Student: The target is an HTH hxlR-type domain-containing protein from Clostridia: MSSHENCPCMAQCPLNRALKLIGGKWKMQILCSLHNNGPTRYNQLKRTLDGVSNTVLAGALRELEVDGLVVRREFLEVPVRVEYDIAEQSRSLIPILDQLGRWCDSLSAEGGNTANSGDDPADNGGAAL

The starting minibinder is: SPRRAALIRQYQIAERAYQEIREIIRARRRAKAARGRDADDEEELELDDELQAMLFSLADDLQDLYRAIQQ

Predicted complex (target, then binder):
Amino acid sequence: MSSHENCPCMAQCPLNRALKLIGGKWKMQILCSLHNNGPTRYNQLKRTLDGVSNTVLAGALRELEVDGLVVRREFLEVPVRVEYDIAEQSRSLIPILDQLGRWCDSLSAEGGNTANSGDDPADNGGAAL
Amino acid sequence: SPRRAALIRQYQIAERAYQEIREIIRARRRAKAARGRDADDEEELELDDELQAMLFSLADDLQDLYRAIQQ
């Protein structure tokens, strides 16, 4: 029996846990958008994340909220105002995501900036600046 | 003004829709609690996500309409 079957790089891997929390197409973009823009209404977030469907966005926001990475605030106003914001514990994630983005940019710069950002990084670039 | 009157009508329609969807969500939550059902039902989660998206979009619309009416 191999102890490597319980290796952190397999099912219990910290990277696999990270993917469960912020993986997929939209969660990292949601976190970055909320960090950059501050408290954001749902419709504004959807406009920023070009191409996301309502169901996918609402589901991603629900999962991020359940995992404590995003907070939803409802203000007792008439009419009601609802805003999303990055959770405090997610602040330390932002520099990591920034470094990941810089790493991706460095791949494009080494191949030369192609016309569309070097085969545009693995994202579709819709929500990116 | 005709523009302001049209905005008020739009606001009233959106508010009615907001309240109706809010009640549907609350009724579904009560029904789930009464049944003791597992929250893992994928079809129920997708419907709940759709309803929640509609509710938040309407809340934002109401805010925008209210602000436009006040101008």

Tutor: All structures and binding effects here are model predictions, and experiments might show otherwise.

Student: The binder's Asp60 lies against target Arg41 and Asn43, hydrogen-bonding with Arg41 and the backbone of Tyr42 and Asn43. Does Asp60Met reduce affinity?

Tutor: Yes, predicted affinity falls sharply, and no reliable bound arrangement emerges. Methionine probably cannot replace a carboxylate that accepts backbone hydrogen bonds.

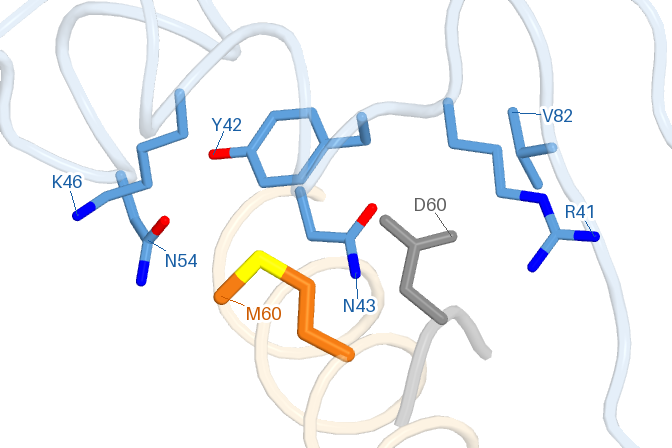
Asp60Met near target Arg41, Tyr42 and Asn43, with the old side chain gray, the new orange and target residues blue. Each close-up shows one of several predicted models, with close polar atoms joined by dashes; the discussion ignores those that don't recur across predictions.

Student: Binder Leu62 rests on Pro79 in a target loop. How does Leu62Lys alter recognition?

Tutor: Predicted recognition is essentially unchanged, so leucine stays. Lysine also reaches Pro79, presumably through its hydrocarbon stem, though contacts with target Val80 and Val82 are lost elsewhere.

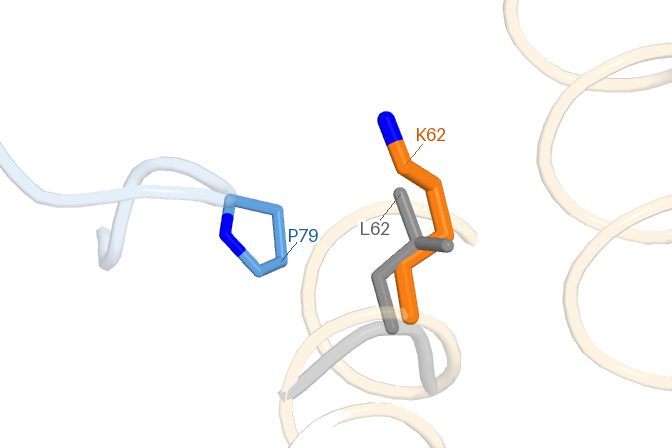
Leu62Lys beside target Pro79.

Student: Binder Leu45 only grazes target Arg62. Does the Leu45Gln variant bind less or more avidly?

Tutor: More avidly, by prediction, and it becomes the current lead. Gln45 settles against Arg62, and binder Ala53 gains contact with target Tyr42. A polar amide may suit that charged neighbour better.

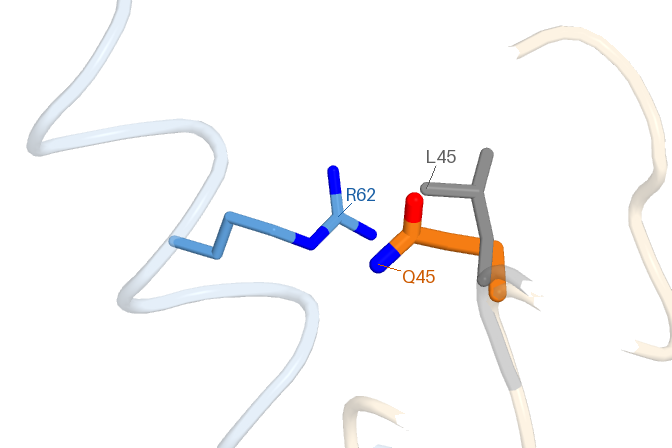
Leu45Gln beside target Arg62.

Student: In this new background, binder Leu62 still touches target Pro79. Does Leu62Lys reduce affinity here?

Tutor: No, computed affinity seems steady, and the current lead stands. Lysine keeps the Pro79 contact, suggesting some tolerance, although binder Tyr18 and Gln63 lose interactions with target Val80.

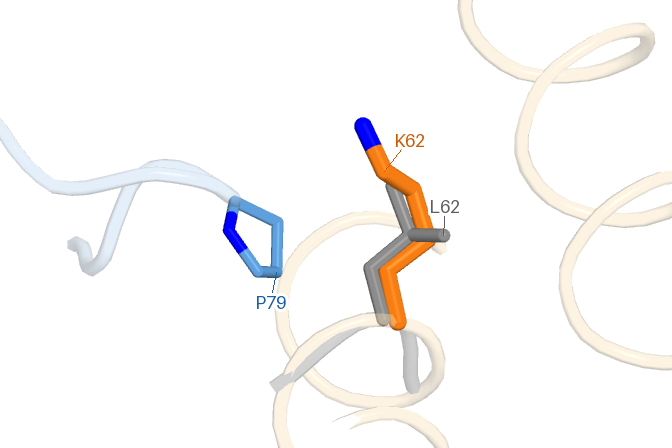
Leu62Lys against target Pro79.

Student: How does Asp60Glu, at the binder residue bonded to target Arg41, Tyr42 and Asn43, alter recognition?

Tutor: Predicted recognition worsens greatly, with no dependable docking, so aspartate stays. Charge alone seems insufficient: an extra methylene probably misplaces the carboxylate against the target's backbone.

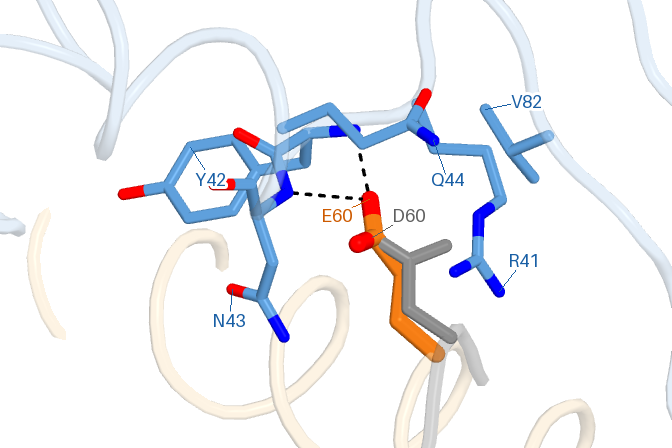
Asp60Glu near target Arg41, Tyr42 and Asn43.

Student: Binder Glu50 brushes target Thr55. Does the Glu50Tyr variant bind less or more avidly?

Tutor: About equally in the model, and it is not kept. Tyrosine also just skims Thr55, so the ring apparently finds little to grip.

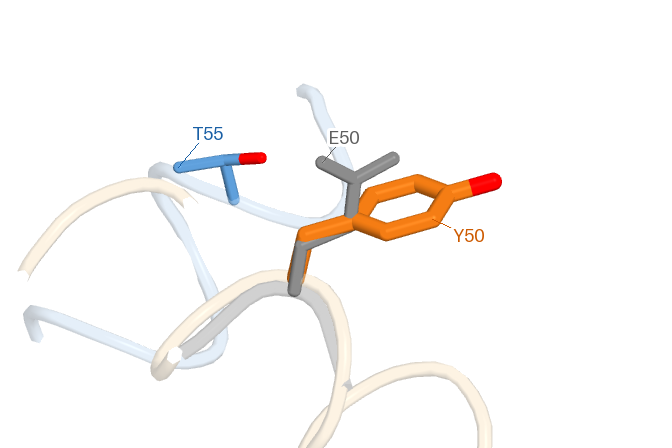
Glu50Tyr near target Thr55.

Student: Binder Gln52, in the second helix, has no lasting target contact. Does Gln52Met reduce affinity?

Tutor: No, predicted affinity increases, and this becomes the current lead. Methionine makes no lasting contact either, so the interface does not explain the gain.

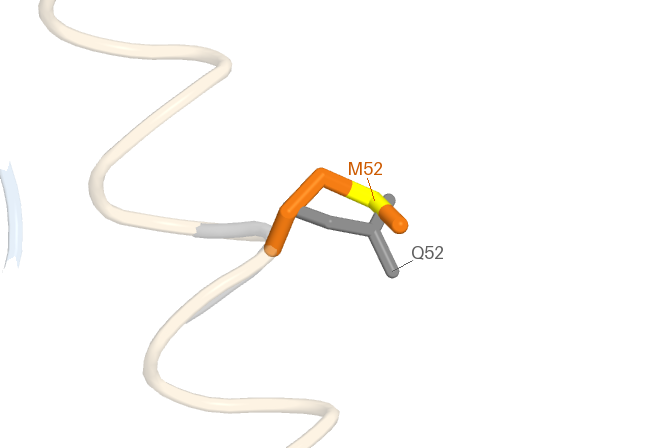
Gln52Met, with no target residue close enough to show.

Student: Binder Ala53 touches target Tyr42 and Asn54, and Leu62 touches Pro79. How do Ala53Gly and Leu62Lys together alter recognition?

Tutor: Modelled recognition is about the same, so neither is adopted. Glycine only grazes target Tyr42, Asn54 and Ala58, while lysine holds Pro79. New contacts elsewhere, including binder Tyr66 with target Val78, may offset the losses.

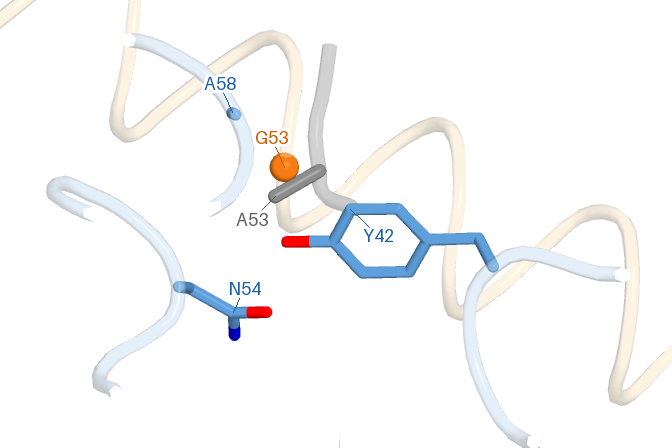
Ala53Gly near target Tyr42, Asn54 and Ala58.

Student: Binder Asp49 sits on target Ala58 and Gly59 and forms a salt bridge with Arg62, while Asp64 forms one with Arg41. With Asp49Tyr and Asp64Glu, is binding less or more avid?

Tutor: Far less avid, by prediction, and both are dropped. Tyr49 lies on Gly59 and Arg62, Glu64 hardly reaches Arg41, and binder Gln45 leaves Arg62. Losing the salt bridges is a plausible cause, but the blame cannot be divided between the substitutions.

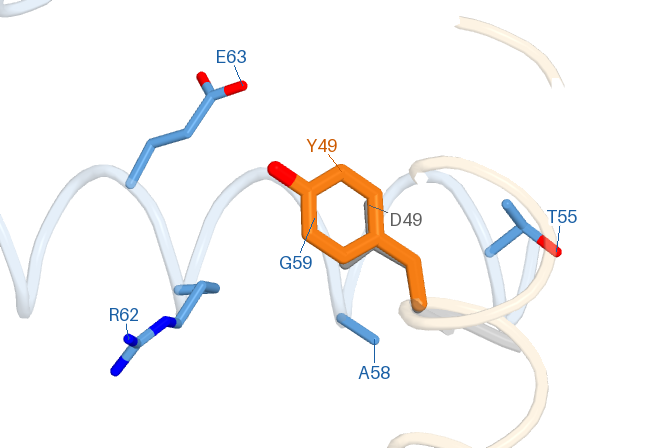
Asp49Tyr near target Ala58, Gly59 and Arg62.

Student: Binder Ala17, in the first helix, makes no stable target contact, while Phe56 rests on target Tyr42, Arg72, Val82 and Tyr84. Do Ala17Lys and Phe56Leu reduce affinity?

Tutor: No, predicted affinity rises, and both enter the current lead. Lys17 stays clear of the target, and Leu56 keeps Tyr42, Val82 and Tyr84 but not Arg72. Leucine may fit this largely hydrophobic patch more comfortably, though either substitution could be responsible.

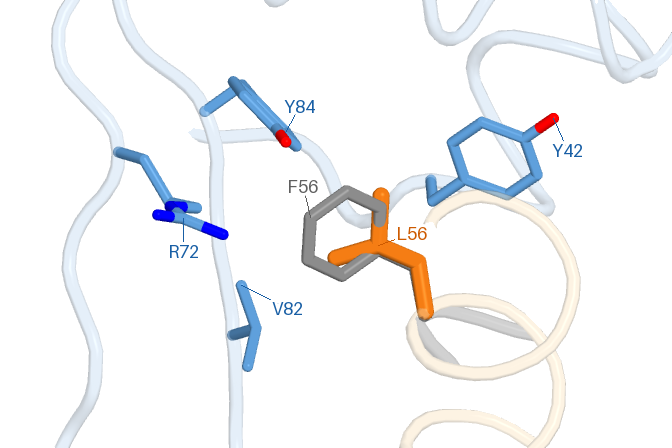
Phe56Leu among target Tyr42, Arg72, Val82 and Tyr84.

Student: Binder Glu50 now hydrogen-bonds to target Thr55. How does Glu50Asp alter recognition?

Tutor: Predicted recognition is effectively unchanged, and glutamate remains. Aspartate makes the same bond, so length seems to matter little here.

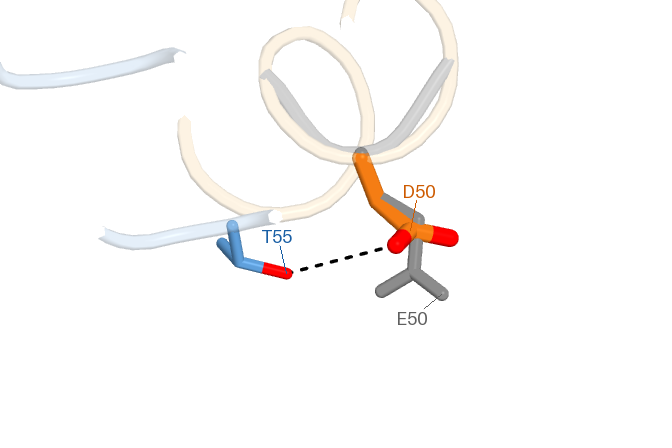
Glu50Asp beside target Thr55.

Student: Binder Asp60 still grips target Arg41 and the backbone of Tyr42 and Asn43. Does the Asp60Tyr variant bind less or more avidly?

Tutor: Much less avidly in the model, so it is discarded. Tyrosine touches Arg41 and Asn43 and bonds to target Arg47, but the backbone hydrogen bonds vanish. Binder Ser57 and Gln63 lose their original bonds too, suggesting that the bulky ring disturbs neighbouring contacts.

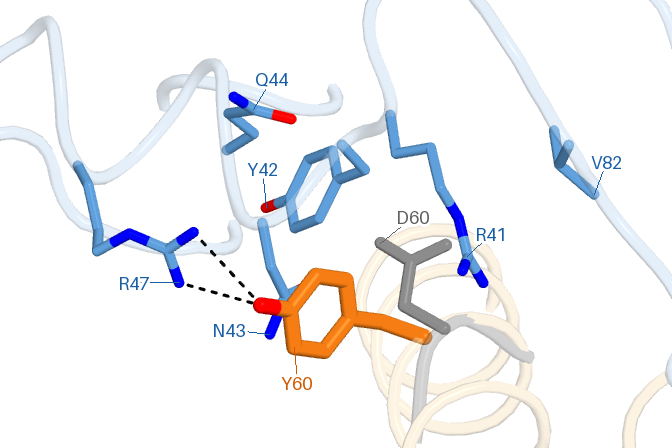
Asp60Tyr near target Arg41, Tyr42, Asn43 and Arg47.

Student: Binder Gln63 lies along target Pro79, Val80 and Arg81, hydrogen-bonding to the backbone of Pro79 and Val80. Does Gln63Phe reduce affinity?

Tutor: Yes, computed affinity drops steeply, so glutamine stays. Phenylalanine touches target Arg41 and Arg81 instead. Its ring cannot make the amide's hydrogen bonds, which probably secure the loop.

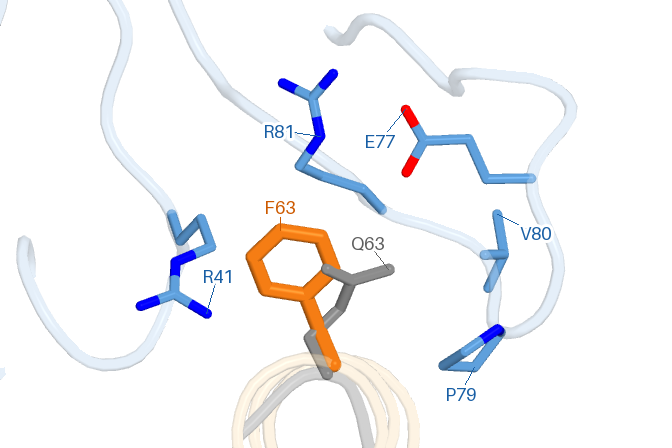
Gln63Phe near target Arg41, Pro79, Val80 and Arg81.

Student: Binder Leu56 contacts target Tyr42, Val82 and Tyr84, and Ser57 hydrogen-bonds to Asn43. How do Leu56Tyr and Ser57Gly alter recognition?

Tutor: Predicted recognition becomes much worse, and neither is kept. Tyr56 retains those contacts and adds a hydrogen bond to target Arg72, while Gly57 bonds to Asn43 only through backbone. The lost serine hydroxyl, a helix loosened by glycine or a poorly fitting tyrosine could each contribute.

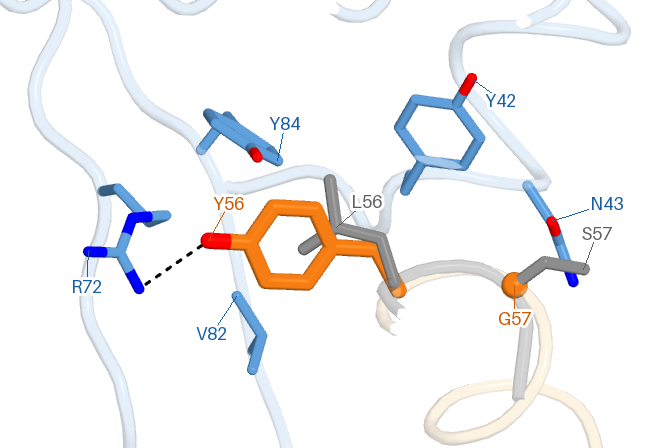
Leu56Tyr and Ser57Gly near target Tyr42, Asn43, Arg72, Val82 and Tyr84.

Student: Binder Gln45 leans on target Arg62, and Leu56 on Tyr42, Val82 and Tyr84. With Gln45Pro and Leu56Thr, is binding less or more avid?

Tutor: Less avid, by prediction, so the current lead stands. Pro45 loses Arg62, while Thr56 keeps Tyr42 and Val82, bonds to target Arg72 and loses Tyr84. Proline may disrupt the helix, and threonine may underfill the patch, but their effects cannot be separated.

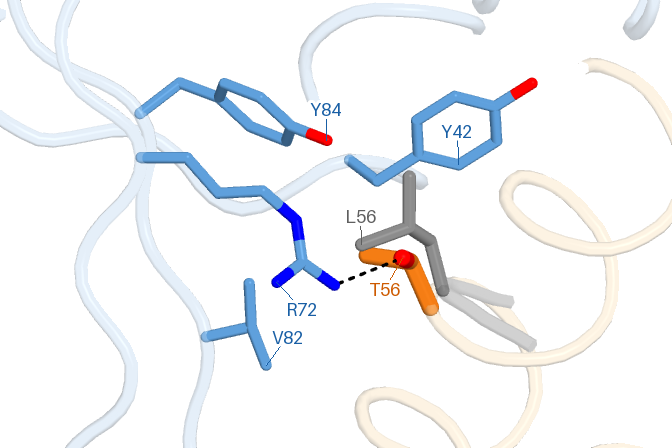
Leu56Thr near target Tyr42, Arg72, Val82 and Tyr84.

Student: Binder Ala53 sits against target Asn54. Does Ala53Met reduce affinity?

Tutor: Yes, predicted affinity decreases markedly, so alanine stays. Methionine touches both Asn54 and Tyr42, while binder Asp49 shifts off target Gly59. Since glycine is tolerated alongside Leu62Lys, the likely problem is too much bulk where the helix approaches closely.

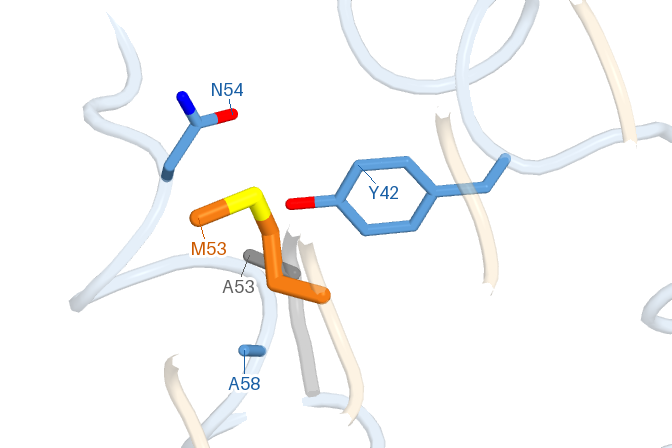
Ala53Met near target Tyr42, Asn54 and Ala58.

Student: Which design is best overall?

Tutor: The one carrying Ala17Lys, Leu45Gln, Gln52Met and Phe56Leu, which is predicted to bind far better than the starting design: SPRRAALIRQYQIAERKYQEIREIIRARRRAKAARGRDADDEEEQELDDELMAMLLSLADDLQDLYRAIQQ

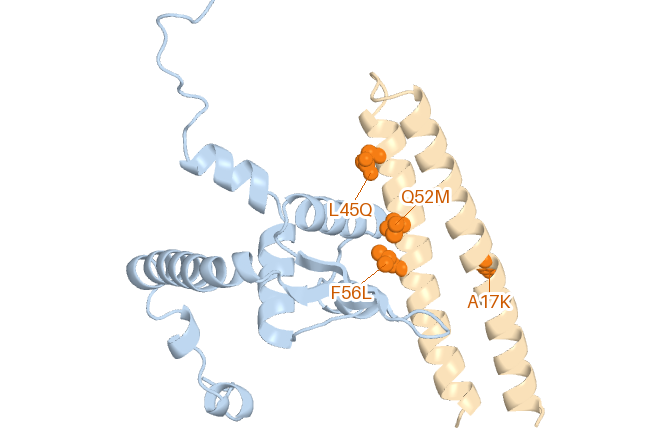
The final complex, with the target pale blue, the binder pale orange and side chains that differ from the start as orange spheres.

Student: What does this target want from a binder?

Tutor: The predictions favor a helix whose polar side chains meet the target's backbone precisely: Asp60 at target Tyr42 and Asn43, and Gln63 at Pro79 and Val80. They favor a small residue at binder position 53 and a polar glutamine at 45, beside target Arg62. Less certainly, because they change only in pairs, they favor hydrophobic Leu56 on target Tyr42, Val82 and Tyr84, Ser57 bonded to Asn43, and Asp49 and Asp64 facing Arg62 and Arg41. Binder positions 50 and 62 appear forgiving, while methionine at 52 helps for reasons the contacts leave open.

The predictions argue against replacing Asp60, even with glutamate, against an aromatic ring at 63, and against bulk at 53. Extra contacts do not appear to make up for lost backbone hydrogen bonds or a crowded fit.